# Reading an Interface: A Nanobody Against a BolA/IbaG Family Protein

The target is a BolA/IbaG family iron-sulfur metabolism protein from Bdellovibrionales. The binder, a nanobody, covers a surface built from helix, strand and loop. The helical part offers greasy I66, M73 and L80 beside polar H69 and Q70, acidic D77 and basic K81. Nearby lie the strand residues H50, A87, L88 and S89, and the loop residues R45, G83 and H86.

Structures and binding outcomes alike are computed, the latter from how a structure prediction model rates each interface; nothing here has been measured, and whether any design really binds is unknown.

Target sequence: MPENKNLFPEITDLGYNACSMTAEEMEKRLKATYPQSTVAVIDSRGDQHHFEIRIKAPELETKTLIERHQEIMSVFDKELKSGEIHALSIKTL

Starting nanobody: EVQLVESGGGLVQAGGSLRLSCVASGIGANLKYMAWYRQPPGNERDWVATIYGDVANYADSVKGRFTVSRDNAKNTLYLQMNSLEPEDTATYYCWDLLRNIWGQGTLVTVSS

Backbone model:
């Protein structure tokens, strides 16, 4: 393969395809965490960085709104800390 | 109930600096999971920065120029904006990710 010698500014020297998070992958992770849930994740800006999560789960119904949101955000702690996800909007039943 | 109020916007010359404040009020307010967005005139809101716990991430267009910080004693989130460019002209909003609450916004105008 030819080396990238910085002749193509849109191709980084490191060759990163940094953003791999998708709404479908987030839905899979949430369904694995809450097996009896109903989940929809929306890539709200079409940029793979901003997502709206809509979720109803029996495990969440006994928790306060803040507890629900904190728990759901923690599923994506790694991606929120790395900047792979810029922000989440969470809506629970 | 938590409310967010931004302030510190105004008119500034290109190359100048401003510090925006976002004051959170209400029982249980904390500033661990917050973001700054901006809305240029006639455009959608753009992400500027997120503070998640003790880690901040920035849009590429503002890295090295903008810094988020917080003062928990004052329940205030700050956005320090340096080396301002006309393209930074926008209404700036803070957002509480955990509570899904937005502030009212503060207008920043950067003139050339």

Binder residues are numbered sequentially along the chain shown. At the start, Y33 in CDR1 and Y52 in CDR2 lie against the helical surface. In CDR3, W95 and L97 meet the strand, and L98 reaches the helix. This is the first working design, and each design below is compared with the working design of its moment.

## Y52F + W95V

Y52 packs against target M73, D77, L80 and K81, and hydrogen-bonds to D77. W95 covers target A87, L88 and S89. The mutations remove a hydroxyl from the first and replace a broad aromatic side chain with a small aliphatic one at the second.

One would expect the Y52F + W95V variant to bind the target far more weakly than the working design, which stays in place. The model finds no settled placement for either new residue. A likely reason is lost polarity at 52 combined with lost bulk at 95, though the pair cannot be separated.

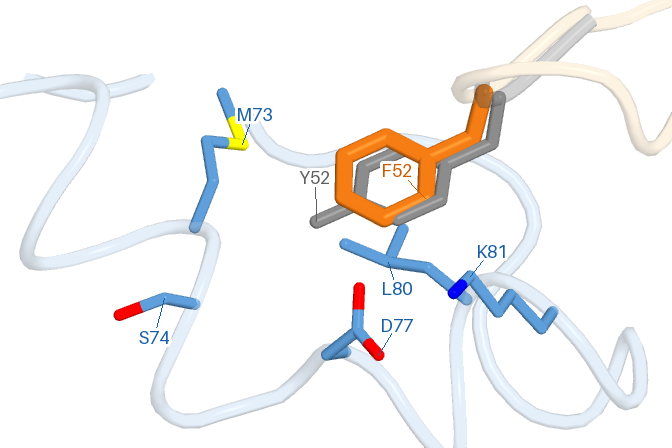
Y52F near target residues M73, D77, L80 and K81, with the old side chain gray, the new one orange and the target's residues blue. In every panel, a dashed line is a polar contact in that particular model; only those that persist from model to model count as bonds in the text.

## Y33F + L97V + R99N

Y33 packs on target Q70 and M73 and hydrogen-bonds to Q70. L97 touches M73 and A87, while R99 lies against I66. Here Y33 loses its hydroxyl, L97 becomes a smaller aliphatic residue, and R99 gives up its charge and length.

The Y33F + L97V + R99N variant is dropped: it is predicted to bind the target much worse. The working design is unchanged. No reliable contacts emerge for the three replacements. Phenylalanine cannot replace tyrosine's hydroxyl, which may contribute, but the blame cannot be divided among the three.

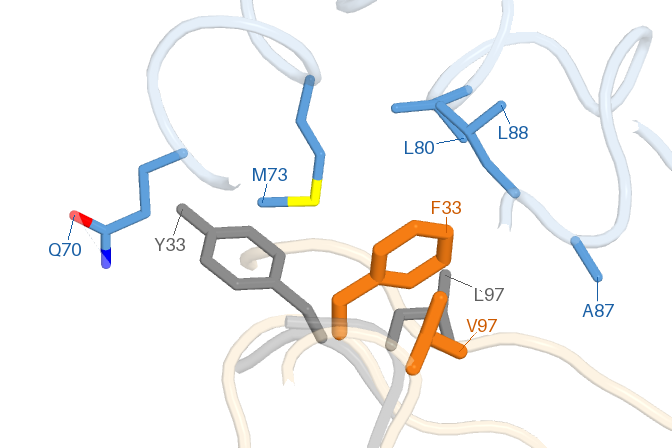
Y33F and L97V, shown with target residues Q70, M73, L80, A87 and L88.

## Y33M + L98K

This design gives Y33 a flexible, non-aromatic side chain and turns L98 into a positively charged residue. Y33 has the Q70 and M73 contacts already described. L98 packs on target I66, H69 and Q70, and its backbone hydrogen-bonds to H69.

According to the structural model, Y33M + L98K greatly decreases predicted binding to the target, and the working design carries on. Neither new side chain has a dependable position. Lysine's charge probably suits the greasy contact with I66 poorly, although Y33M may also matter.

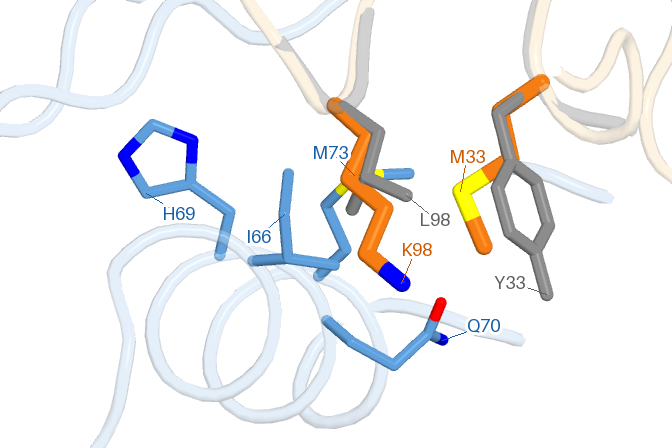
L98K and Y33M laid onto the earlier design's pose, with target residues I66, H69, Q70 and M73.

## Y52D + L97N + L98Y

Three contact residues change together. Y52, which touches M73, D77, L80 and K81, becomes a short acid. L97, resting on M73 and A87, becomes polar, and L98, resting on I66, H69 and Q70, becomes a larger aromatic.

It is Y52D + L97N + L98Y whose consequences are reported here: predicted binding worsens severely, so the working design remains. The model gives no trustworthy contacts for the new trio. An acid at 52 would plausibly be unwelcome near acidic D77, but the other two mutations may share responsibility.

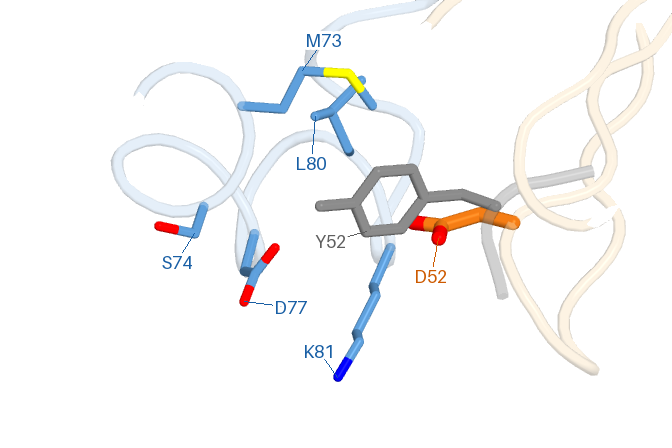
Y52D laid onto the earlier design's pose, near target residues M73, S74, D77, L80 and K81.

## Y52P + L98G

Proline replaces Y52 and glycine replaces L98. The first position supplies the aromatic packing and the hydrogen bond to D77; the second supplies the greasy contact with I66 and the packing on H69 and Q70.

Checked in silico, Y52P + L98G looks like a severe binder downgrade, and the working design is kept. The new residues cannot be placed with confidence. Both substitutions remove large side chains from the contact surface, which probably leaves less to hold the target, though their shares are unknown.

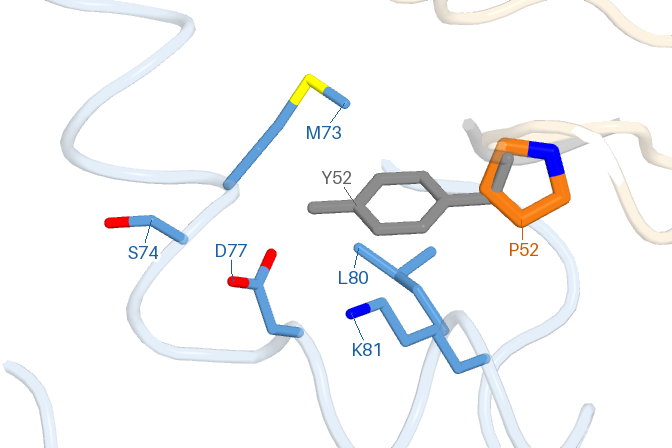
Y52P laid onto the earlier design's pose, with target residues M73, D77, L80 and K81 among those drawn.

## Y33L + Y52D + N100D

Y33 becomes aliphatic, Y52 becomes acidic, and N100 exchanges its neutral amide for an acid. Before the change, Y33 meets Q70 and M73, Y52 spans M73 to K81, and N100 hydrogen-bonds to target S89.

One would expect the Y33L + Y52D + N100D variant to bind the target far more weakly than the working design, which is retained. None of the three positions yields a clear new contact. The loss of two aromatic side chains is a plausible cause, but the effect of N100D cannot be isolated.

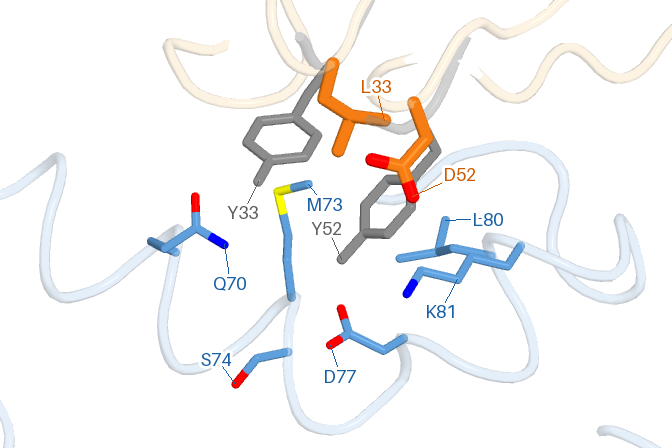
Y52D and Y33L laid onto the earlier design's pose, beside target residues Q70, M73, D77, L80 and K81.

## Y33F + Y52F + R99P

Both tyrosines keep their rings but lose their hydroxyls, while R99, which packs on target I66, becomes proline. In the working design, Y33 hydrogen-bonds to Q70 and Y52 to D77.

The Y33F + Y52F + R99P variant is not carried forward: it is predicted to bind the target much worse. The model cannot settle the changed residues. Losing two polar groups that face polar partners may explain part of the result, with R99P a further possible contributor.

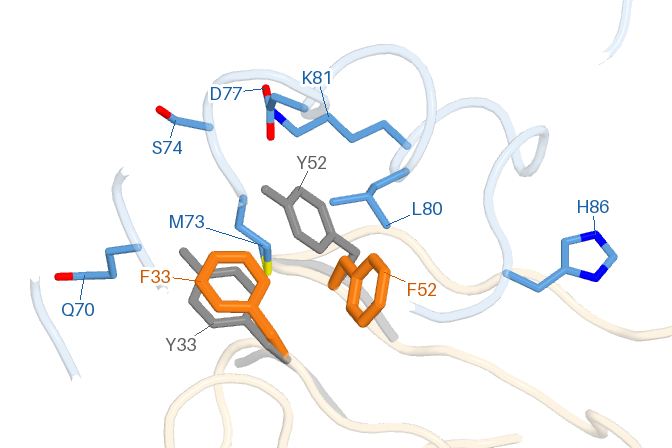
Y52F and Y33F near target residues Q70, M73, D77, L80, K81 and H86.

## N57S + L98M + R99E

N57 hydrogen-bonds to the backbone of target K81 and packs on G83; serine is shorter but still polar. L98M keeps a greasy side chain facing I66, H69 and Q70. R99E reverses the charge of a residue that packs on I66.

According to the structural model, N57S + L98M + R99E strongly decreases predicted binding to the target. The working design still stands. No firm contacts are found for the replacements, and nothing in the interface shows which mutation does the damage.

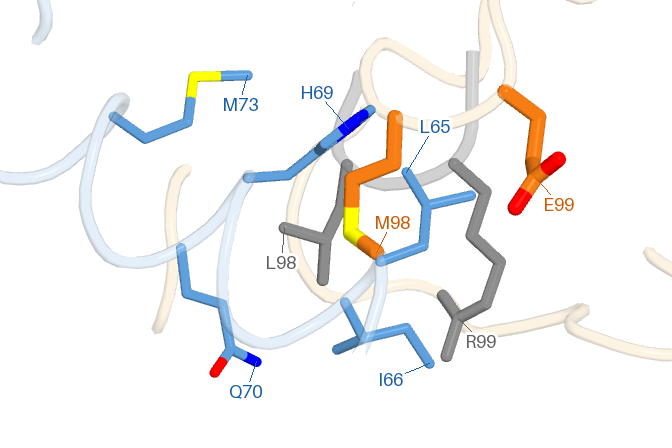
L98M and R99E, with target residues L65, I66, H69, Q70 and M73.

## G28T + K32Y + G53K

None of these residues has a steady contact with the target beforehand. In CDR1, G28 gains a small polar side chain and K32 exchanges its charge for an aromatic ring. In CDR2, G53 becomes a long, positively charged lysine.

It is G28T + K32Y + G53K whose consequences are reported here: predicted binding improves greatly. All three mutations enter the new working design. K53 forms a salt bridge with target D77, a natural pairing of opposite charges and a likely contributor. T28 and Y32 still have no steady contact. N57 gains a hydrogen bond to the backbone of L80, while W47 loses packing on H50, Y52 on M73, and W95 on S89. The gain belongs to the combination.

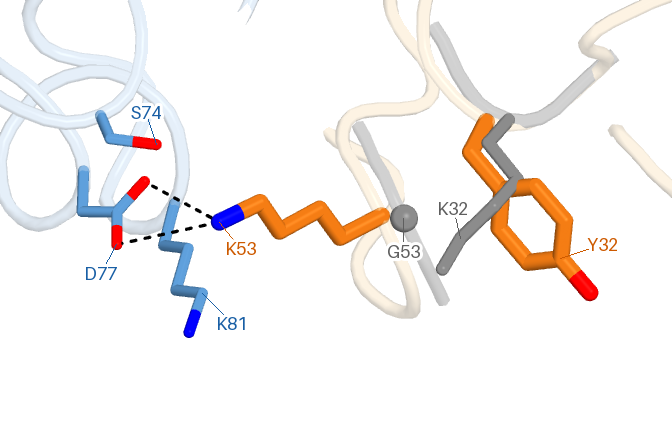
G53K and K32Y, with target residues S74, D77 and K81.

## Y52A + N100D

In the new working design, Y52 packs on D77, L80 and K81, and hydrogen-bonds to D77 and to the backbone of M73. N100 has only a slight contact with S89. Alanine now strips the first side chain back, and aspartate makes the second acidic.

Checked in silico, Y52A + N100D looks like a major binder downgrade, so the working design is unchanged. The model offers no confident arrangement for either residue. Alanine is too small to replace tyrosine's broad contact, a probable factor, although N100D is not tested separately.

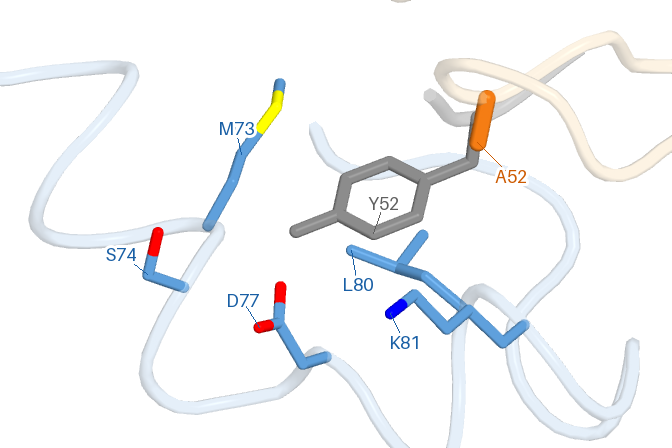
Y52A laid onto the earlier design's pose, near target residues M73, D77, L80 and K81.

## Y33F + K53E + V55T

Y33 packs on Q70 and M73, K53 pairs with D77, and V55 packs on K81. The mutations remove a hydroxyl, reverse a charge and introduce a small polar side chain, respectively.

One would expect the Y33F + K53E + V55T variant to bind the target more weakly than the working design, which is kept. F33 packs on M73 and L80, and T55 still rests on K81. E53 forms a salt bridge with K81 but puts negative charge near D77. That repulsion may outweigh the new pairing, though the mutations arrive together. Y32 also gains packing on Q70.

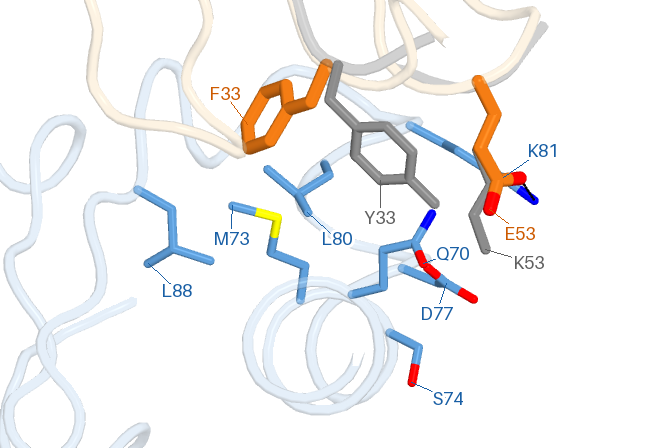
Y33F and K53E among target residues Q70, M73, D77, L80, K81 and L88.

## Y32D + A56I

Neither Y32 in CDR1 nor A56 in CDR2 has a steady target contact. Y32D replaces an aromatic ring with an acid; A56I enlarges a small aliphatic side chain.

The Y32D + A56I variant is a keeper: it is predicted to bind the target better. Both mutations join the working design. D32 and I56 themselves still make no steady contact. Elsewhere, Y52 regains packing on M73 and N100 regains its hydrogen bond to S89, while L97 loses packing on A87. These shifts accompany the gain, but the contacts do not explain how the two mutations produce it.

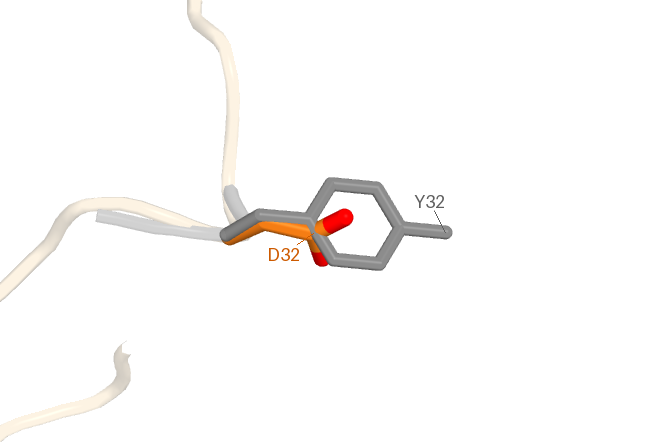
Y32D, with no target residue close enough to be drawn.

## N30T + L98Q

N30 only grazes target Q70. L98 packs on I66, H69, Q70 and M73, with a backbone hydrogen bond to H69. Threonine replaces one small polar residue with another; glutamine replaces a greasy side chain with a polar one.

According to the structural model, N30T + L98Q sharply decreases predicted binding to the target, leaving the working design as it was. Neither replacement settles into a clear contact. Glutamine's polarity is probably a poor match for I66 and M73, though N30T cannot be excluded as a contributor.

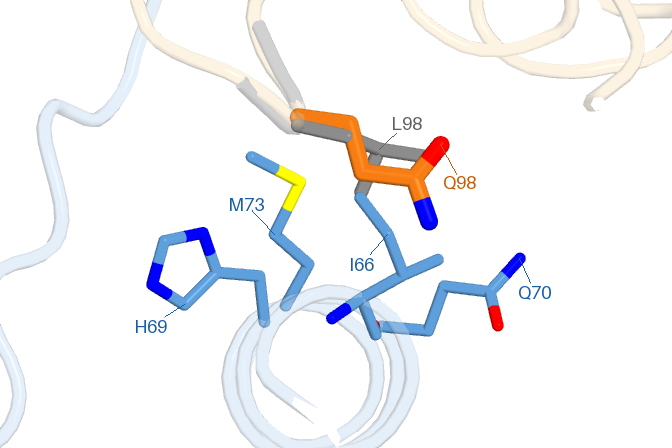
L98Q laid onto the earlier design's pose, with target residues I66, H69, Q70 and M73.

## Y52F + D54T + L97Y

Y52 packs from M73 to K81 and hydrogen-bonds to D77 and the M73 backbone. D54 forms a salt bridge with target K81, and L97 lightly touches M73, A87 and L88. The mutations remove a hydroxyl, neutralize an acid and enlarge a greasy residue into a polar aromatic.

It is Y52F + D54T + L97Y whose consequences are reported here: predicted binding worsens greatly. The working design persists. The new residues have no dependable contacts. Threonine cannot maintain D54's charge pairing with K81, a plausible part of the loss, but the three effects remain entangled.

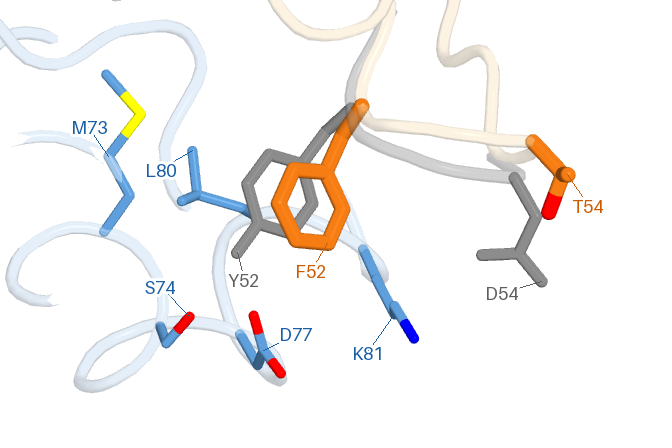
Y52F and D54T laid onto the earlier design's pose, near target residues M73, D77, L80 and K81.

## Y33G + K53D

Glycine removes the side chain with which Y33 packs on Q70 and M73. Aspartate reverses the charge of K53, which pairs with D77.

Checked in silico, Y33G + K53D looks like a severe binder downgrade, and the working design holds its place. G33 has no steady target contact. D53 packs on K81 and forms a salt bridge with it, yet sits near like-charged D77. Lost packing and added repulsion are likely causes, in unknown proportion. Y52 and N57 also lose their hydrogen bonds to the backbones of M73 and L80, and L98 loses its contact with I66.

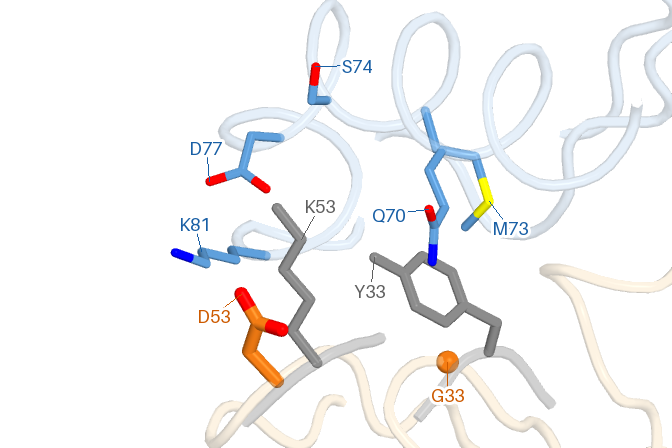
K53D and Y33G beside target residues Q70, M73, S74, D77 and K81.

## D54I + V55S

D54 pairs with target K81, and neighboring V55 packs on the same lysine. Isoleucine makes position 54 greasy and uncharged; serine makes position 55 smaller and polar.

One would expect the D54I + V55S variant to bind the target far more weakly than the working design, which remains unchanged. Neither new residue can be placed reliably. Losing the negative charge opposite K81 is a likely contributor, but V55S may add to the loss.

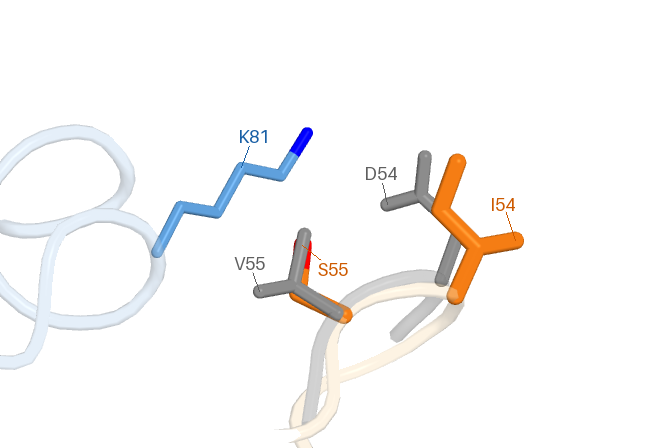
V55S and D54I laid onto the earlier design's pose, with target residue K81.

## The Final Design

The overall best is the design carrying G28T, K32D, G53K and A56I relative to the start. It is predicted to bind far better than the starting nanobody, and its modelled interface is confident.

Final nanobody: EVQLVESGGGLVQAGGSLRLSCVASGITANLDYMAWYRQPPGNERDWVATIYKDVINYADSVKGRFTVSRDNAKNTLYLQMNSLEPEDTATYYCWDLLRNIWGQGTLVTVSS

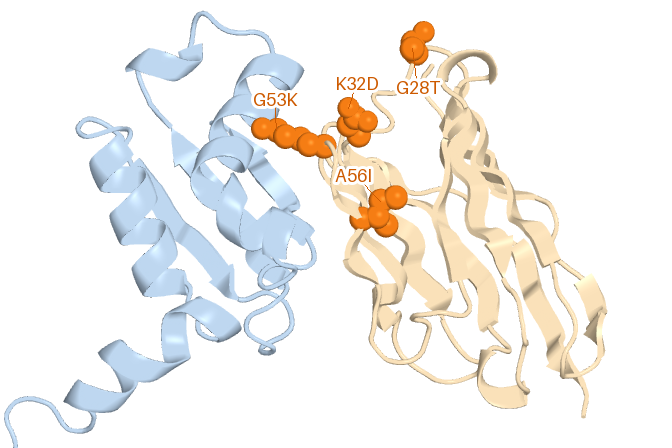
The whole final complex, with the target pale blue, the binder pale orange and the side chains that differ from the start shown as orange spheres.

## What This Target Wants from a Binder

The predictions favor an aromatic side chain with a hydroxyl at binder position 52, packing along M73, D77, L80 and K81 while hydrogen-bonding to D77. Phenylalanine, aspartate, proline and alanine all appear in weaker designs, always with other mutations. Tyrosine is also the safest choice at 33, against Q70 and M73; every design that replaces it is predicted to be worse, again in combinations.

Charge should follow the target's pattern. Lysine at 53 suits D77, while acids there appear only in weaker designs despite pairing with K81. Aspartate at 54 suits K81; neutral replacements accompany large predicted losses.

In CDR3, leucine at 98 fits the surface around I66, H69, Q70 and M73. Charged, polar, very small and larger aromatic replacements all occur in losing designs, and so does methionine, so greasiness alone may not be enough. Keeping W95 against A87 is also prudent, though its one replacement was tested alongside Y52F.

Finally, residues without direct contacts can still matter. D32 and I56 arrive together in a better design, but their separate contributions, and the reason for the gain, remain open.